Designing a minibinder against N-acetylglutamate synthase

The binder covers a patch of N-acetylglutamate synthase where a strand runs into a loop of mostly small residues, with several glutamates and a lysine nearby. The binder has 72 residues and meets this surface with two helices.

Target sequence: MNIASLLSTRTTRAFRPGHFTPLLIRRTMSLYDGRVFGSAANTANGEVGADTRFYYHQDGKIVWAEYSGGSIVRGYLIATVQADDSLDMRYEHVNKEGELMTGRCHSTPEKLEDGRLRMHEKWQWTSGDQSAGESTLEEVKA

Starting binder: GFREQVLEIMQQVRDRAAQATAALAKMLEKAENAEGMSEEEKEEKKEKYRGYYRAVMRYLQEKLRRLAALLQ

All structures and changes in binding described here come from computation, not experiment. Each variant is built on and compared with the reference, the best design so far. Residues belong to the binder unless marked as the target's.

What does Y49R do in helix 2, where the tyrosine rests against target T43 and hydrogen-bonds to target E134?

Result: Predicted binding is much weaker, and no reliable bound structure emerges. Arginine could pair with a glutamate, but that probably cannot replace the fit of the tyrosine ring.

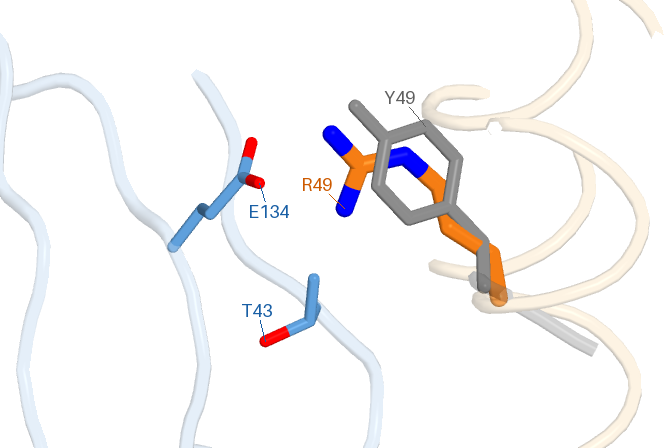
Y49R overlaid on the reference pose, with the old side chain gray, the new one orange and target T43 and E134 blue. Only one of the repeated predictions is pictured each time, with dashes for its possible hydrogen bonds; the discussion ignores those that don't recur across predictions.

How does Q12W/K63N fare? Q12 in helix 1 grazes target K96 and E97, while K63 in helix 2 forms salt bridges with target E97 and E99.

Result: The pair scores far below the reference, with no dependable placement. Tryptophan's bulk, the loss of lysine's charge or both may be responsible.

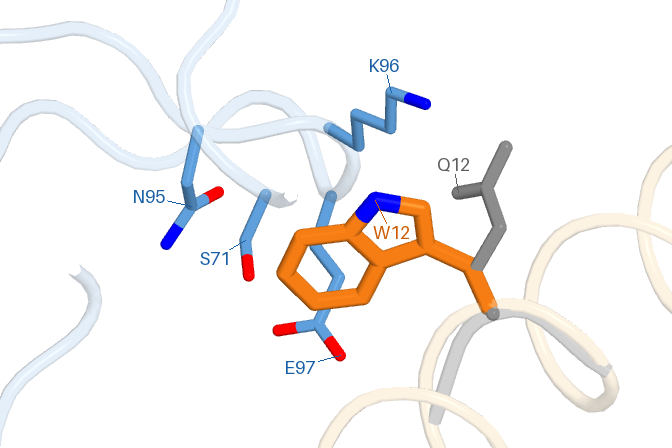
Q12W overlaid on the reference pose, near target S71, N95, K96 and E97.

A23 in helix 1 lightly contacts target N42, T43 and A44. What follows from A23H?

Result: The mutation is predicted to diminish binding sharply, and the binding geometry is uncertain. A rigid ring may fit poorly against this stretch.

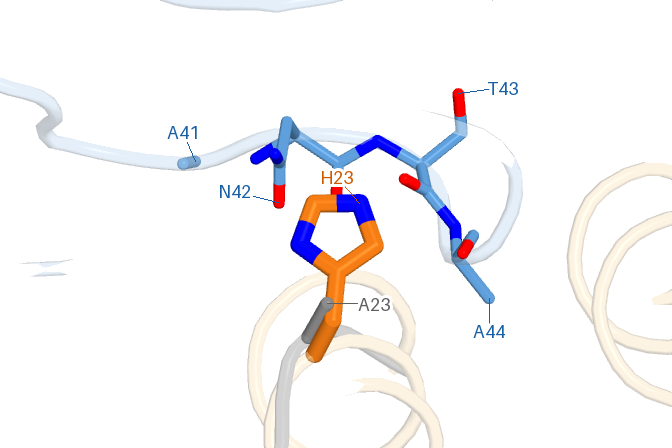
A23H overlaid on the reference pose, beside target A41 through A44.

Can Y49H stand in for the tyrosine that meets target T43 and E134?

Result: It is computed to be highly unfavorable and yields no convincing complex. Histidine is aromatic but shorter, so both replacements suggest that tyrosine's combination of ring and hydroxyl matters.

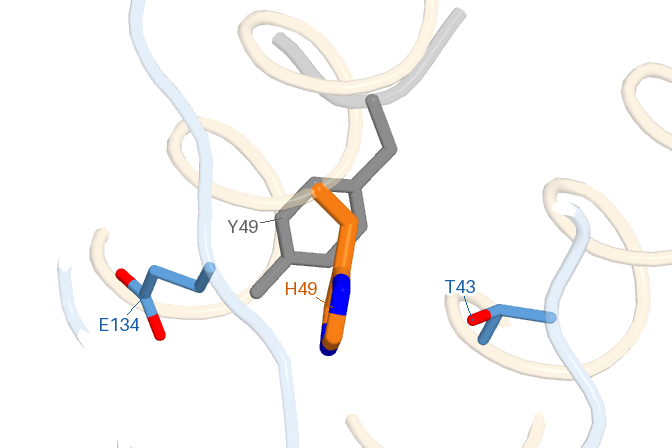
Y49H beside target T43 and E134.

What happens with V13Y, at a helix 1 valine that just reaches target E97?

Result: Predicted binding is far weaker, and the binder cannot be placed with confidence. The site may lack room for a large ring.

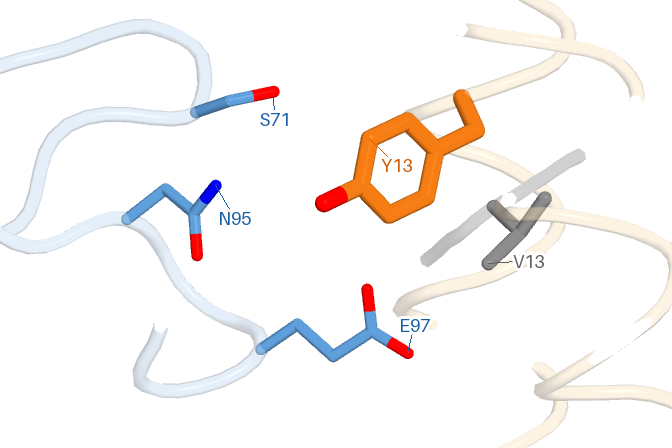
V13Y near target S71, N95 and E97.

What about A23Q/K45R? A23 skims target N42 through A44, and K45 in helix 2 has marginal contact with target E134.

Result: This variant scores above the reference and replaces it. Q23 lies against target N42 and A44 and hydrogen-bonds to the backbone of target T43 and G46, while R45 makes no lasting contact. A flexible amide plausibly suits this backbone better than histidine does, although the two mutations are not tested separately.

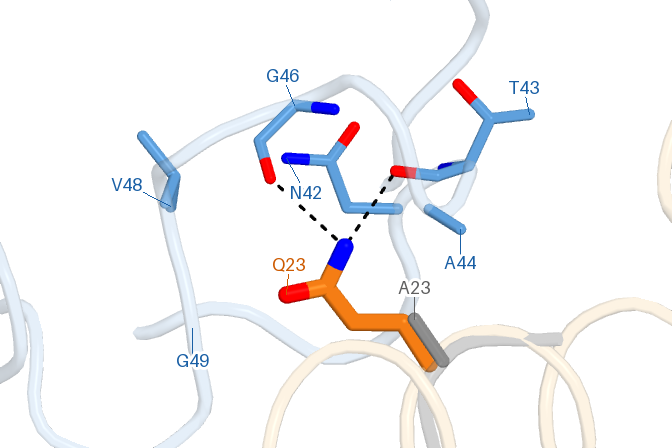
A23Q among target N42, T43, A44 and G46.

In the new reference, Q12 only brushes target K96. What is the effect of Q12A?

Result: It is predicted to boost binding greatly and is carried forward. A12 sits against target K96, I9 and V13 now meet target E97, and R16 gains contact with target E47. The small side chain seems to let helix 1 settle closer, outweighing lost hydrogen bonds from Q23 and Y52 to the backbone of target T43 and A132, respectively.

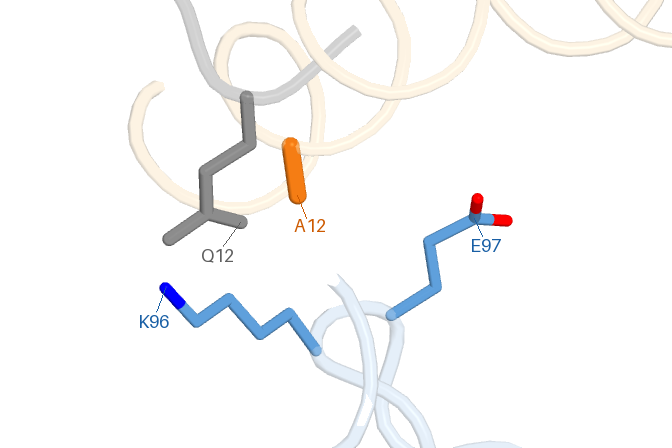
Q12A beside target K96 and E97.

M27 in helix 1 nestles among target A41, N42, T43 and E134. How does M27Y compare?

Result: It scores far below the reference. Tyrosine keeps the first three contacts and hydrogen-bonds to the backbone of target E134. Elsewhere, R16 trades its hydrogen bonds to the backbone of target A44 and G46 for salt bridges with target E47 and E97, suggesting that the ring shifts the helix.

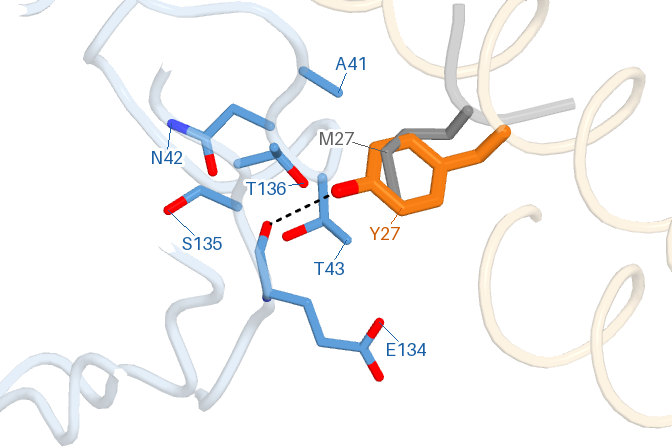
M27Y among target A41, N42, T43 and E134.

What comes of Y52Q, where the helix 2 tyrosine leans on target T43 and N45?

Result: Predicted binding is stronger, and this variant becomes the reference. Q52 still touches target T43 and hydrogen-bonds to the backbone of target A132. Q23 regains its bond to target T43 while losing contact with target A44 and a backbone bond to target V48. A slimmer amide may match the exposed backbone better than the ring.

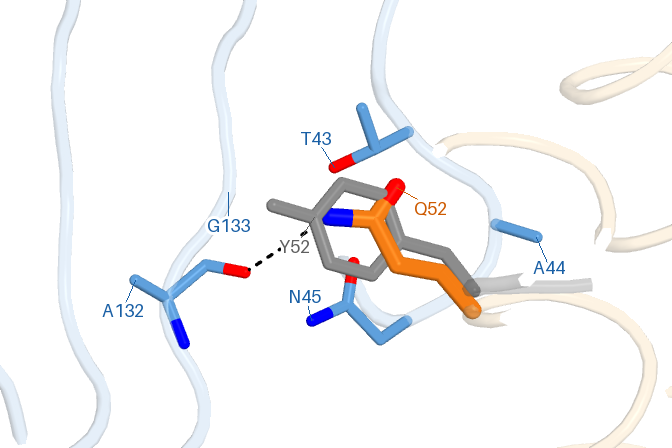
Y52Q near target T43, N45 and A132.

A12 rests against target K96. What does A12L do there?

Result: The mutation is expected to hurt binding badly. Leucine still meets target K96, but I9 and V13 lose target E97, and R16 loses its packing against target E47. These contacts arrived with alanine, supporting the idea that a longer side chain holds the helix away.

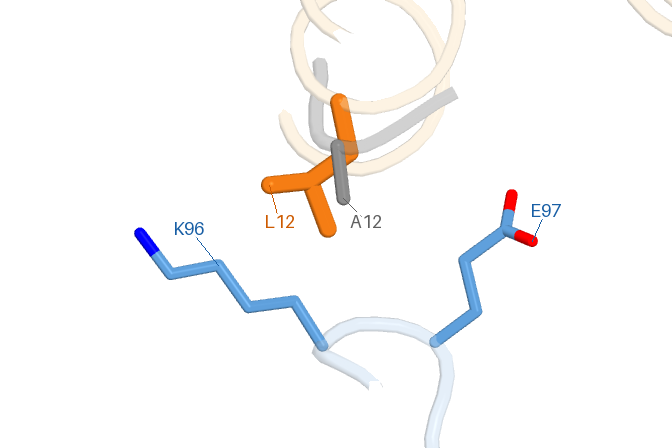
A12L beside target K96 and E97.

How does A20I/Y59K perform? A20 in helix 1 grazes target A44, and Y59 in helix 2 hydrogen-bonds to target E99.

Result: The pair is computed to be strongly unfavorable. I20 presses against target A44 and K59 forms a salt bridge with target D129. However, R16 again exchanges its backbone bonds for salt bridges, and Q23 switches a backbone bond from target T43 to V48. Isoleucine may crowd the loop, but its effect is not isolated.

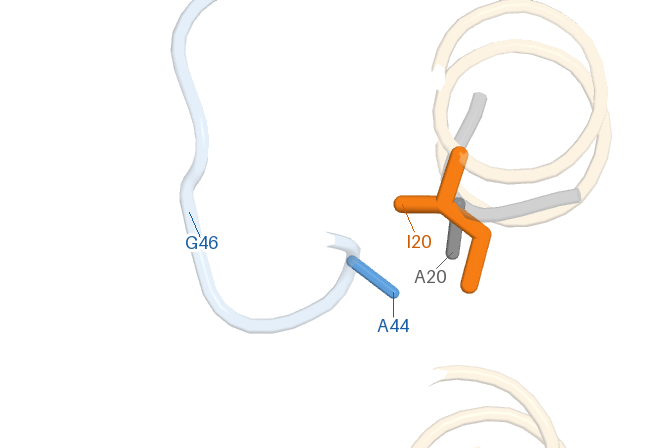
A20I beside target A44 and G46.

I9 in helix 1 lies against target E97, and R45 now brushes target E134. What does I9V/R45K change?

Result: Predicted binding is about the same, so the reference stays. Both new residues keep those contacts, though K48 loses its salt bridge with target E134. These conservative swaps appear tolerable together.

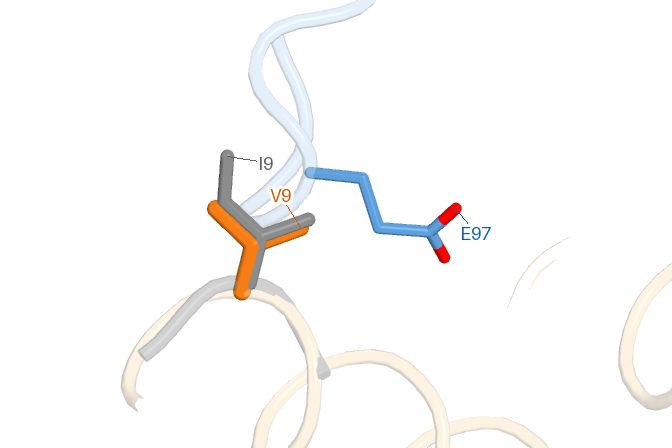
I9V beside target E97.

What if Y59R replaces the tyrosine that hydrogen-bonds to target E99?

Result: The variant scores roughly level with the reference and is not kept. R59 only skims target E97 and E99, Q23 rearranges its loop contacts, and V56 loses target A44. Attraction to the nearby glutamates may offset the missing bond, or that bond may contribute little.

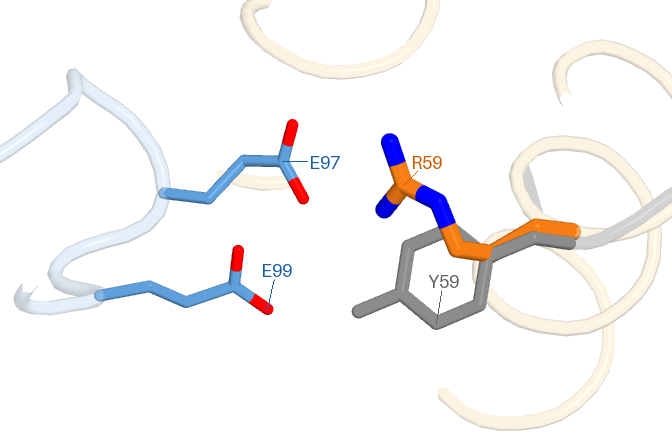
Y59R near target E97 and E99.

How does A12Y fare, replacing the alanine next to target K96 with an aromatic residue?

Result: Predicted binding is weaker. Y12 keeps contact with target K96, but Q19 loses its hydrogen bond to target S71. Alanine still seems to fit best, though tyrosine costs less than leucine, so size alone is not the explanation.

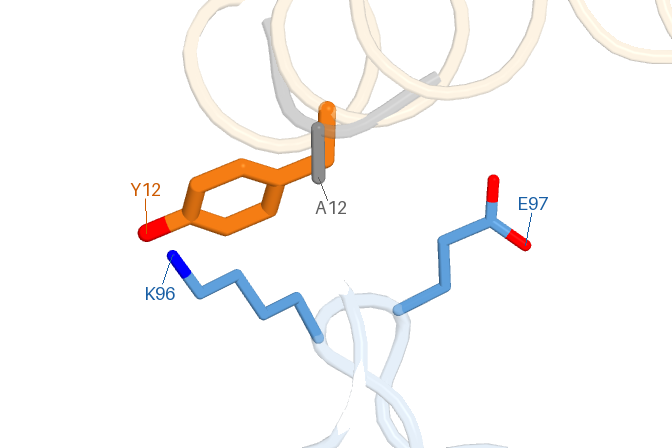
A12Y beside target K96 and E97.

K26 in helix 1 contacts target A41, and Y53 in helix 2 covers target A44. What follows from K26L/Y53I?

Result: The variant scores far below the reference, with no trustworthy bound arrangement. The branched side chains may lack the reach of the originals, but either mutation could be the cause.

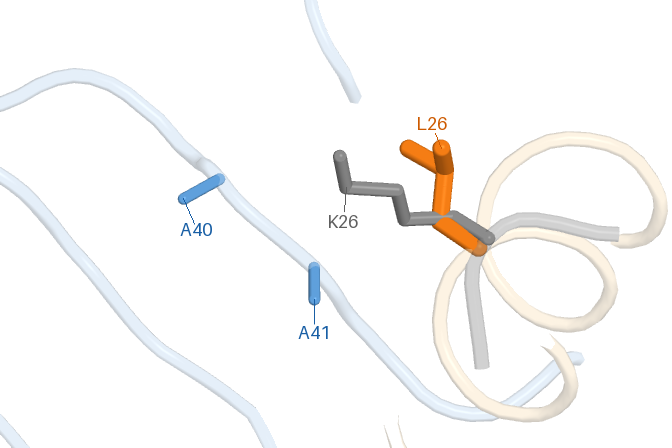
K26L overlaid on the reference pose, near target A40 and A41.

What does M27Q do where methionine spans target A41, N42, T43 and E134?

Result: It is predicted to diminish binding greatly. Glutamine retains only target N42 and T43. Together with M27Y, this suggests that the site prefers a side chain that is both flexible and nonpolar.

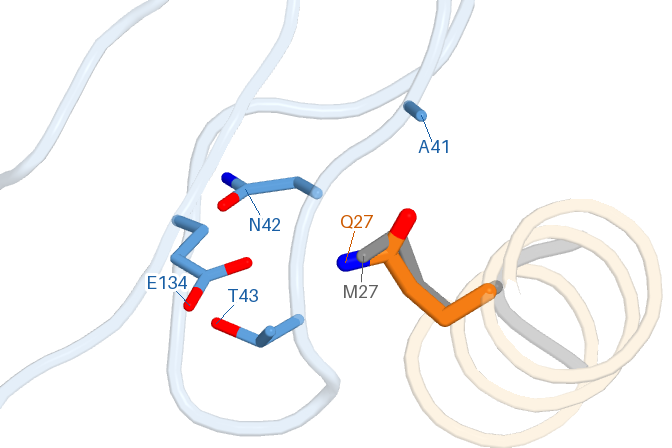
M27Q among target A41, N42, T43 and E134.

The best design overall is Q12A/A23Q/K45R/Y52Q. Its predicted binding is much stronger than that of the starting binder, and its interface is modelled with confidence.

Final binder: GFREQVLEIMQAVRDRAAQATAQLAKMLEKAENAEGMSEEEKEERKEKYRGQYRAVMRYLQEKLRRLAALLQ

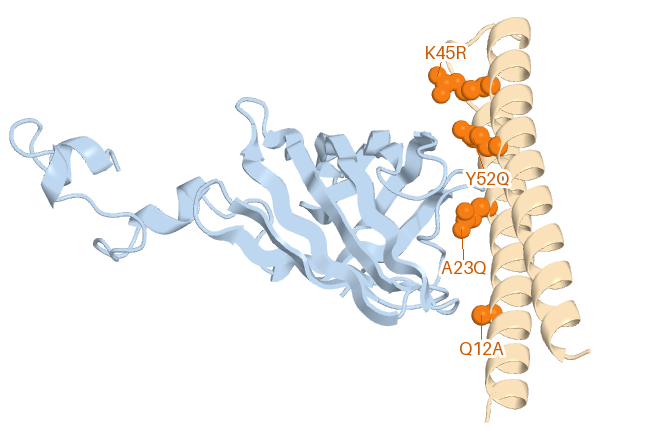
The final complex, with the target pale blue, the binder pale orange and side chains that differ from the start as orange spheres.

The predictions favor a binder that hydrogen-bonds to the target's backbone: R16, Q19 and Q23 along the loop from target T43 to E47, and Q52 at target A132. They also favor alanine at 12, which appears to let I9 and V13 reach target E97, methionine at 27, and tyrosine at 49 against target T43 and E134. Y53 and V56 cover target A44, while K48 and K63 pair with target glutamates, although none of these four is tested alone. Positions 9, 45 and 59 tolerate some change.

The predictions disfavor larger side chains at 12, the rings tried at 13, 23 and 27, glutamine at 27, and arginine or histidine at 49. They also caution against chasing charge on this acidic surface, since both variants in which R16 trades backbone hydrogen bonds for salt bridges are expected to bind much more weakly.